# Shaping a nanobody against an IclR-type helix-turn-helix protein

The surface covered by this nanobody was a patch of helices and adjoining loops on an HTH iclR-type domain-containing protein from Halalkalicoccus. It mixed leucines, a valine and a tyrosine with glutamates and exposed backbone.

Target: MDPQTDRSRPVAPLPAELGSSGAKLVYLYLKVENEATIDELQASLGMRKVTLYPLLRTLTHTGLVEKVETRYVCRREHNT

Starting nanobody: QVQLQESGGGLVQPGGSLRLSCAASGFTVNSRHMRWYRQAPGEEREFVAFILRGSDVTNYADSVKGRFTISRDNGKNTLYLQMNSLKPEDTAVYFCVARLSRTTDSWGQGTQVTVSS

The predicted pose of the binder on its target:
Amino acid sequence: MDPQTDRSRPVAPLPAELGSSGAKLVYLYLKVENEATIDELQASLGMRKVTLYPLLRTLTHTGLVEKVETRYVCRREHNT
Amino acid sequence: QVQLQESGGGLVQPGGSLRLSCAASGFTVNSRHMRWYRQAPGEEREFVAFILRGSDVTNYADSVKGRFTISRDNGKNTLYLQMNSLKPEDTAVYFCVARLSRTTDSWGQGTQVTVSS
Repeated sequence: MDPQTDRSRPVAPLPAELGSSGAKLVYLYLKVENEATIDELQASLGMRKVTLYPLLRTLTHTGLVEKVETRYVCRREHNT
Repeated sequence: QVQLQESGGGLVQPGGSLRLSCAASGFTVNSRHMRWYRQAPGEEREFVAFILRGSDVTNYADSVKGRFTISRDNGKNTLYLQMNSLKPEDTAVYFCVARLSRTTDSWGQGTQVTVSS
């Protein structure tokens, strides 16, 4: 009885634990662009900063995204 | 060079429908984040709709959700905005916008939509 998940091939699907469509949208944008500032996210996605900050906080708290100075960076699939 | 040309605007009664087109040249619409913006007289430009490059993932302003649909036809290299259940407050010049880089956009010249009895 070894129903193990396939751990040897990291796949970057949309994580199911993201609780809102806004967080999923922001995460997908960052996966495609690798990084963005909040101003770039606002300009591209049409989301106000008051909406973006909580979503980015959720993404960083879950470890999917990293804040580096003013940029939000999608965490690499091969974490080191 | 990158060019965007909107068409399909016009005068329509409240409750009516229009489909805006944005013909692109100099890039493929699927390779860029694409957006629609609008600007009413005396107001700032307002975000309307977004479609993520290389996918069907979209986002809409709350004021248009359920009424407007952004899409593209890669064979015609054209972006669309289907506008249903139009209201007088939808009256504006509508702009097609392509994301060229993280900080640079290309804008079309706009097409006028007027919703009036």

All structures and binding outcomes here came from computation, with nothing measured. Numbering runs sequentially along each chain rather than following an antibody scheme. Each round made swaps in the binder's working design, the best so far, and was judged against it.

Round 1. His33Met, Asn59Phe and Arg102Lys changed one residue in each CDR loop. His33 had touched target Tyr29 and hydrogen-bonded to Glu33, Asn59 had met target Leu25 and the Leu45 backbone, and Arg102 had rested against target Glu40. The target was predicted to find this a far looser partner. No reliable pose emerged, perhaps because methionine and phenylalanine cannot supply those hydrogen bonds.

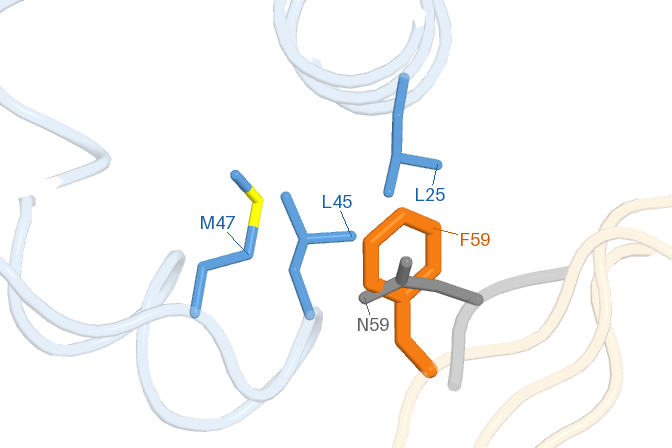
Asn59Phe beside target Leu25, Leu45 and Met47, with the old side chain gray, the new one orange and the target blue. Each close-up shows one of several predicted models, with close polar atoms joined by dashes; the text goes by what most predictions agree on, which may be fewer bonds.

Round 2. His33Arg and Arg102Tyr came with Leu52Ile in CDR2, where leucine had nestled against target Leu28, Tyr29 and Val32. The variant came out far behind in the prediction. Its placement was uncertain, leaving no contacts to explain why.

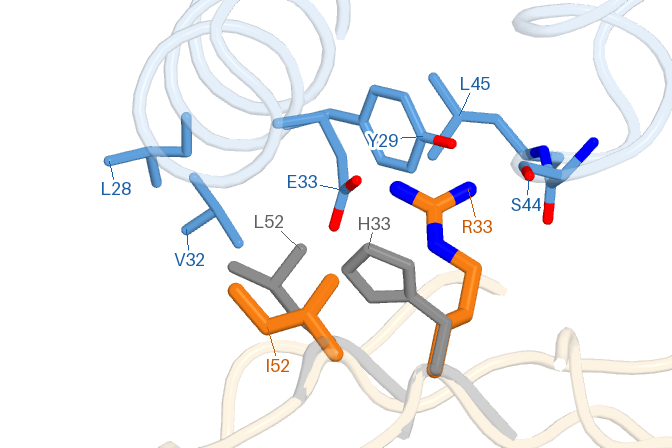
His33Arg and Leu52Ile overlaid near target Leu28, Tyr29, Val32 and Glu33.

Round 3. Leu52Asn and Asn59Tyr altered the CDR2 contacts with target Leu28 and Leu25, respectively. Together they sharply reduced predicted affinity, and the pose was unresolved. A polar amide may have suited the greasy patch poorly, though either swap could have been responsible.

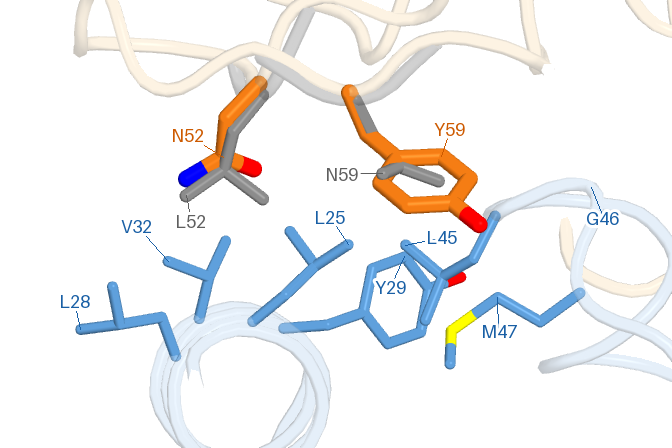
Leu52Asn and Asn59Tyr overlaid near target Leu25, Leu28, Tyr29 and Leu45.

Round 4. Phe50Leu replaced a CDR2 ring lying against target Leu25, Tyr29, Ser44 and Leu45. It came with Asn59Asp, at the backbone bond to target Leu45, and Thr103Ser, which changed a CDR3 residue just grazing target Glu40. The binder was expected to bind much less tightly, and had no dependable pose. Leucine fills less space than phenylalanine, and aspartate cannot donate asparagine's hydrogen bond, so both were suspects.

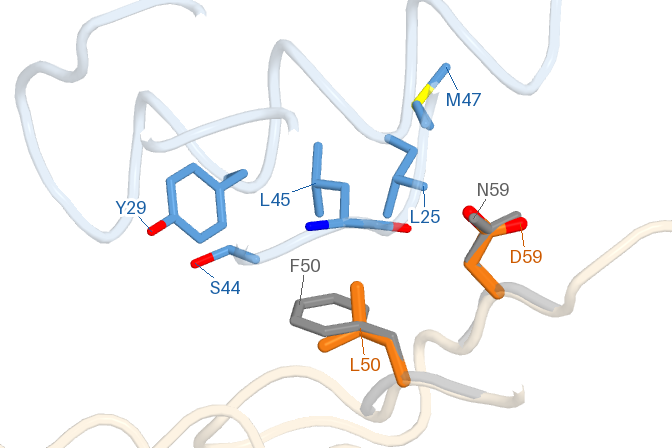
Phe50Leu and Asn59Asp overlaid near target Leu25, Tyr29 and Leu45.

Round 5. Phe50Tyr, Leu52Arg and Arg102Tyr changed both hydrophobic residues beside target Tyr29, plus the arginine at target Glu40. Their modelled effect on binding was strongly detrimental. The complex was poorly defined, possibly because polar groups now faced an oily surface.

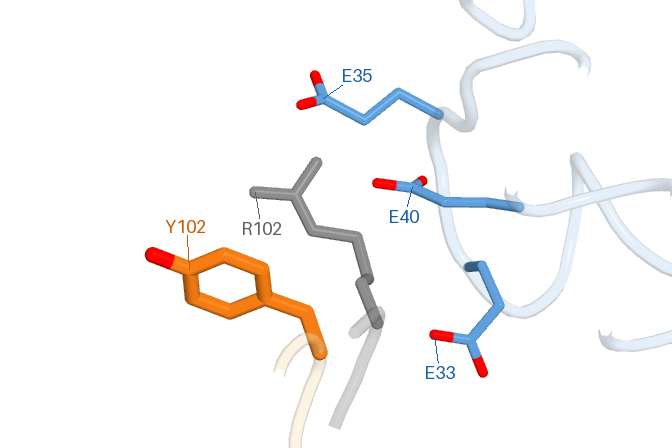
Arg102Tyr overlaid near target Glu33, Glu35 and Glu40.

Round 6. Phe50His, at the ring beside target Leu45, joined Arg53Val and Arg99Lys. Arg53 in CDR2 had gripped target Val32 and its backbone and formed a salt bridge with Glu33, while Arg99 in CDR3 had hydrogen-bonded to target Ser44. The prediction was a much looser partner, with no settled pose. Valine's lack of charge was one possible cause among several.

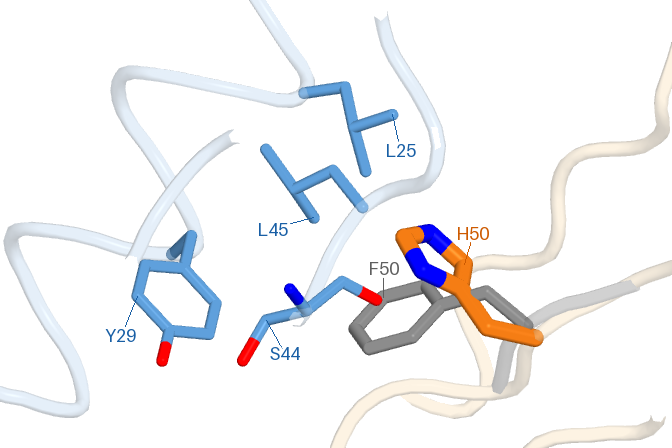
Phe50His overlaid near target Leu25, Tyr29, Ser44 and Leu45.

Round 7. Arg35Lys, Val57Tyr and Thr103Gln were tried together. Arg35 in CDR1 had touched target Ser44 and bonded to the Ala43 backbone, Val57 in CDR2 had met target Leu28, and Thr103 had brushed target Glu40. This variant was predicted to come out ahead and became the working design. Lys35 kept the backbone bond, Tyr57 reached target Lys24 as well as Leu28, and Gln103 made no lasting contact. Binder Arg102 also gained a salt bridge with target Glu40. The broader ring and new charge pair may have helped, but no swap was isolated.

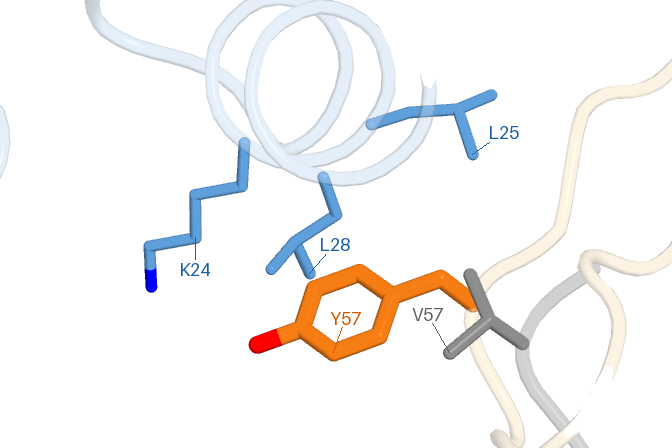
Val57Tyr beside target Lys24, Leu25 and Leu28.

Round 8. Arg53His changed the residue holding target Val32 and Glu33. It reduced predicted affinity. Histidine still touched Val32 but lost the backbone bond and salt bridge, probably because it is shorter and mostly uncharged.

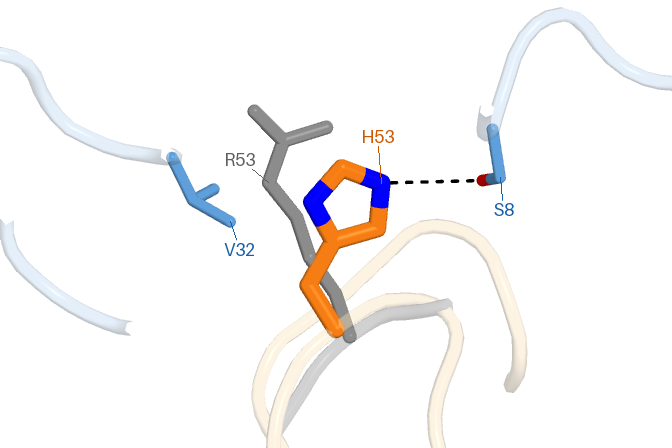
Arg53His overlaid near target Ser8 and Val32.

Round 9. His33Tyr, Phe50Trp and Leu52Gly reworked the residues that together covered target Leu25, Leu28, Tyr29, Glu33, Ser44 and Leu45. Binding was expected to be far weaker, and no trustworthy pose appeared. The larger rings apparently could not stand in for the original packing.

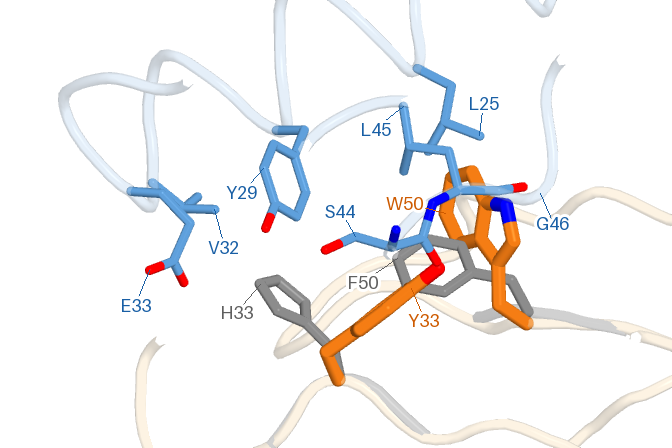
His33Tyr and Phe50Trp overlaid near target Tyr29, Glu33 and Leu45.

Round 10. Phe50Glu changed the ring against target Leu25, Ser44 and Leu45, and Arg99Lys changed a residue now hydrogen-bonded to target Tyr29. The computed effect was severely unfavorable, with the docking left unclear. Burying a negative charge among leucines was a plausible cost.

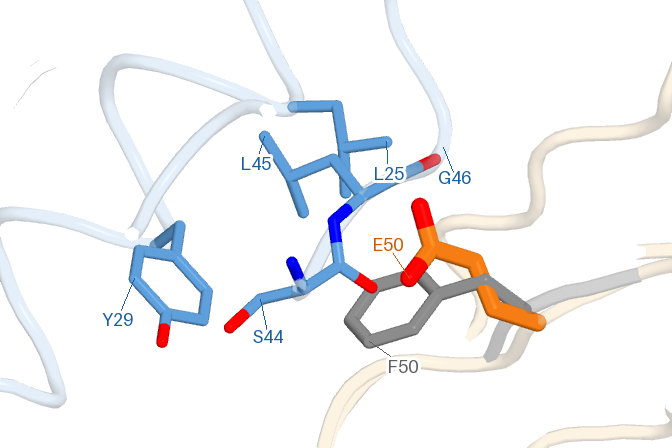
Phe50Glu overlaid near target Leu25, Tyr29 and Leu45.

Round 11. Ser31Asp altered a CDR1 residue with no regular target contact, and His33Ser replaced the partner of target Tyr29 and Glu33. The target was predicted to hold this binder far more loosely. Asp31 stayed out of contact and Ser33 only skimmed Glu33. Binder Tyr37 and Arg102 gained bonds, but these seemingly could not offset the missing histidine.

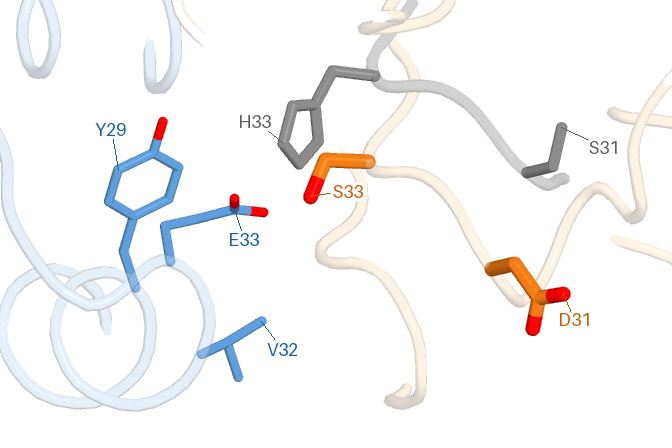
Ser31Asp and His33Ser near target Tyr29, Val32 and Glu33.

Round 12. Arg53Lys changed the partner of target Val32 and Glu33, and Tyr57His the ring on target Lys24 and Leu28. The pair finished ahead in the prediction and was carried forward. Lys53 kept the Val32 packing and Glu33 salt bridge without the backbone bond, while His57 touched only Leu28. The contacts did not explain the gain, though alongside round 8 they suggested that charge mattered more at position 53 than the backbone bond.

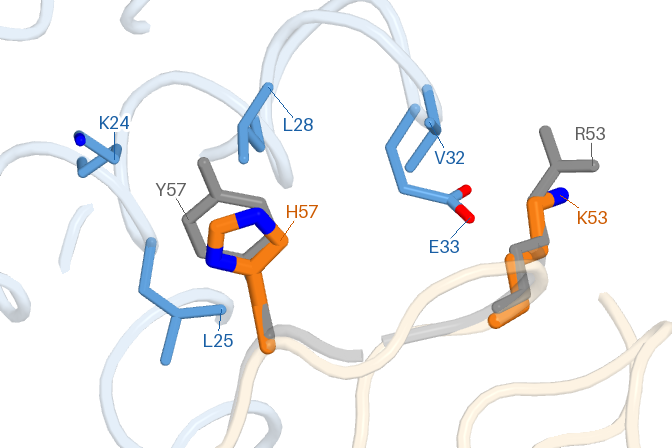
Arg53Lys and Tyr57His beside target Lys24, Leu28, Val32 and Glu33.

Round 13. Leu52Gly removed the side chain lying on target Leu25, Leu28 and Tyr29. This alone greatly reduced predicted affinity and left the pose undetermined. Leucine probably served as a hydrophobic anchor.

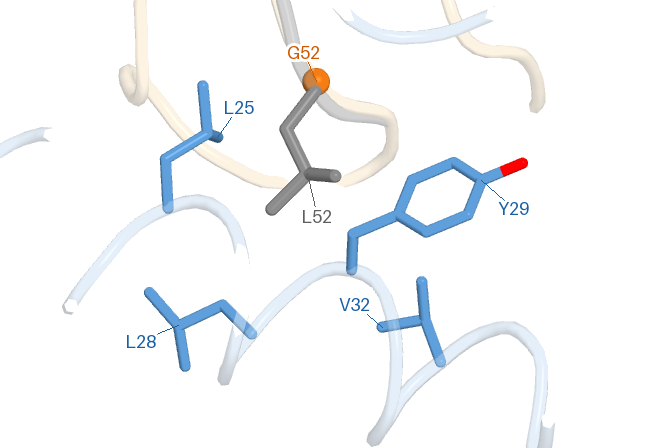
Leu52Gly overlaid near target Leu25, Leu28, Tyr29 and Val32.

Round 14. Phe50Tyr added a hydroxyl to the ring on target Leu25, Ser44 and Leu45. Asn59Asp changed the amide that bonded to the target's Leu45 backbone and now touched Met47. Much weaker binding was expected, with no convincing pose. Both swaps were similar in shape to the originals, suggesting that this spot was sensitive to polarity or charge.

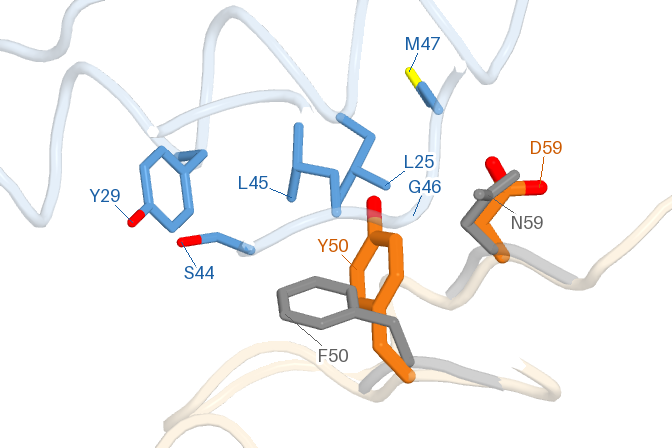
Phe50Tyr and Asn59Asp overlaid near target Leu25, Leu45 and Met47.

Round 15. Phe50Pro and Asn59Tyr revisited the two residues flanking target Leu45. Their predicted effect was heavily detrimental, and the binder shifted. Pro50 touched only Leu45, while Tyr59 met target Gly22 and Met47 without the backbone bond. New packing by binder Arg99 on target Ala43 and Ser44 apparently did not compensate.

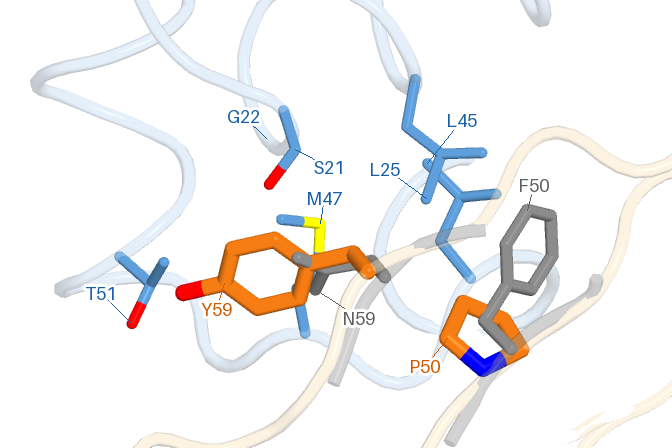
Phe50Pro and Asn59Tyr overlaid near target Gly22, Leu25, Leu45 and Met47.

Round 16. Asn59Leu alone replaced the amide at target Met47 and the Leu45 backbone. The result was a far looser partner by prediction. Leucine touched target Leu25 and Met47 but made no hydrogen bond, and binder Phe47 lost contact with Leu45. Binder Lys35 and Arg99 picked up contacts, yet the missing bond seemed to matter more, consistent with every replacement tried here.

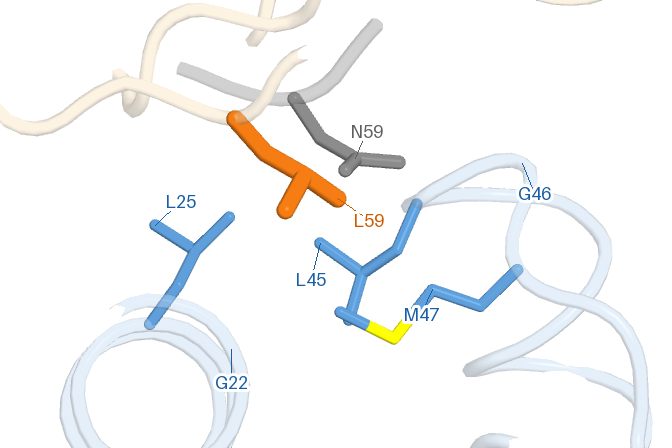
Asn59Leu beside target Leu25, Leu45 and Met47.

Round 17. Arg99Gln changed the CDR3 residue then hydrogen-bonded to target Ser44. It was predicted to come out ahead and became the working design. Glutamine bonded to both target Tyr29 and Ser44, probably because its amide, which can donate and accept, fitted between their hydroxyls. Binder Lys35, Tyr37 and Asn59 also gained contacts with target Ser44, the Ala43 backbone and Leu25, respectively.

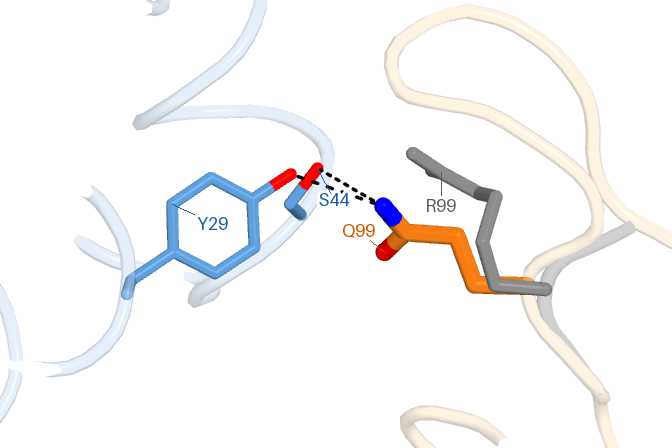
Arg99Gln beside target Tyr29 and Ser44.

Round 18. Phe50Leu, Lys53Arg and Gln99Ser changed the ring on target Leu25, Tyr29, Ser44 and Leu45, the salt bridge to target Glu33, and the link between target Tyr29 and Ser44. Predicted affinity fell steeply. Arg53 regained its bond to the Val32 backbone, but Leu50 reached only Leu25 and Leu45, Ser99 lost touch, and binder Asn59 and Arg102 shed contacts. The two smaller side chains likely left gaps.

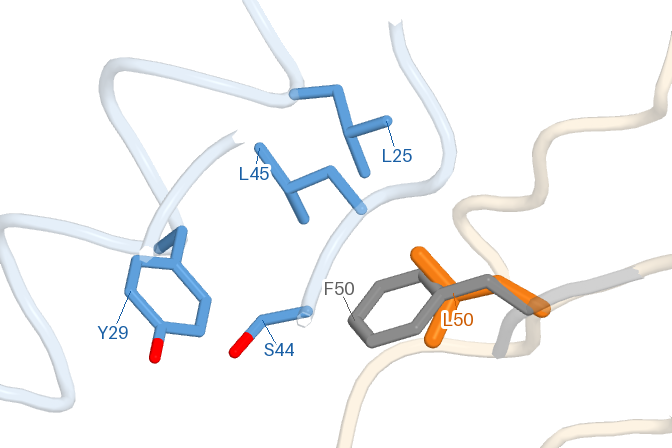
Phe50Leu beside target Leu25, Tyr29, Ser44 and Leu45.

Round 19. Lys35Arg changed the residue at target Ala43 and Ser44, while Gln99Ser replaced the partner of target Tyr29 and Ser44. The binder was expected to bind far less tightly. Arg35 kept only the Ala43 backbone bond, Ser99 again made no stable contact, and binder Phe50 and Arg102 slipped off target Tyr29 and Ala36, respectively. Serine was probably too short, though it was never tested alone.

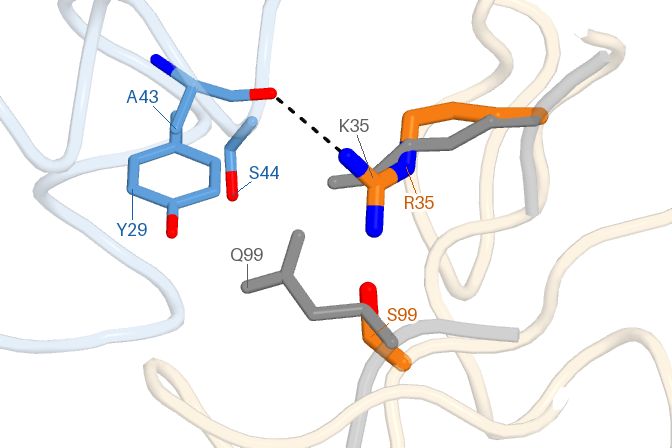
Lys35Arg and Gln99Ser near target Tyr29, Ala43 and Ser44.

The best design was that of round 17, carrying Arg35Lys, Arg53Lys, Val57His, Arg99Gln and Thr103Gln. It had a well-defined modelled interface and was predicted to bind far better than the start.

Final nanobody: QVQLQESGGGLVQPGGSLRLSCAASGFTVNSRHMKWYRQAPGEEREFVAFILKGSDHTNYADSVKGRFTISRDNGKNTLYLQMNSLKPEDTAVYFCVAQLSRQTDSWGQGTQVTVSS

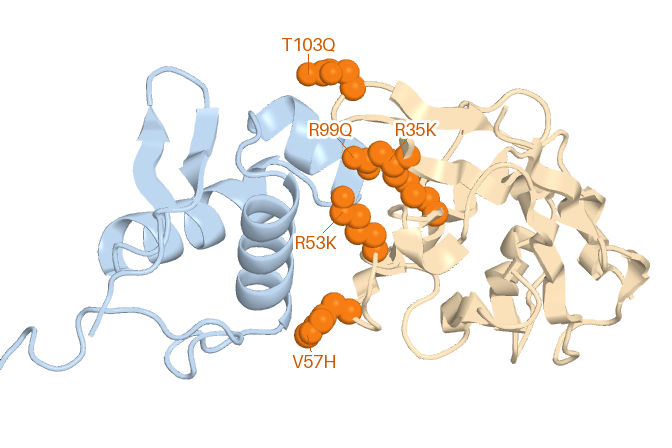
The whole final complex, with the target pale blue, the binder pale orange and the changed side chains as orange spheres.

For this target, the predictions favored a hydrophobic center, with binder Phe50 and Leu52 covering target Leu25, Leu28, Tyr29 and Leu45, and framework Phe47 alongside. Around it they favored hydrogen bonds of the right reach: binder Asn59 to the target's Leu45 backbone, Lys35 and Tyr37 to its Ala43 backbone, His33 to its Glu33, and Gln99 to its Tyr29 and Ser44. Positive charge suited the acidic rim, with binder Lys53 at target Glu33 and Arg102 at target Glu35 and Glu40. Binder Gln103 also ended up bonded to that Glu40, and position 57 accepted a ring over target Leu28.

The clearest things to avoid, judging by single swaps, were stripping the side chain from binder position 52, trading the amide at 59 for a hydrophobe, and giving up the long positive side chain at 53. Every variant that replaced Phe50 or His33, or put serine at 99, was also predicted to bind far worse, although those swaps always came with others.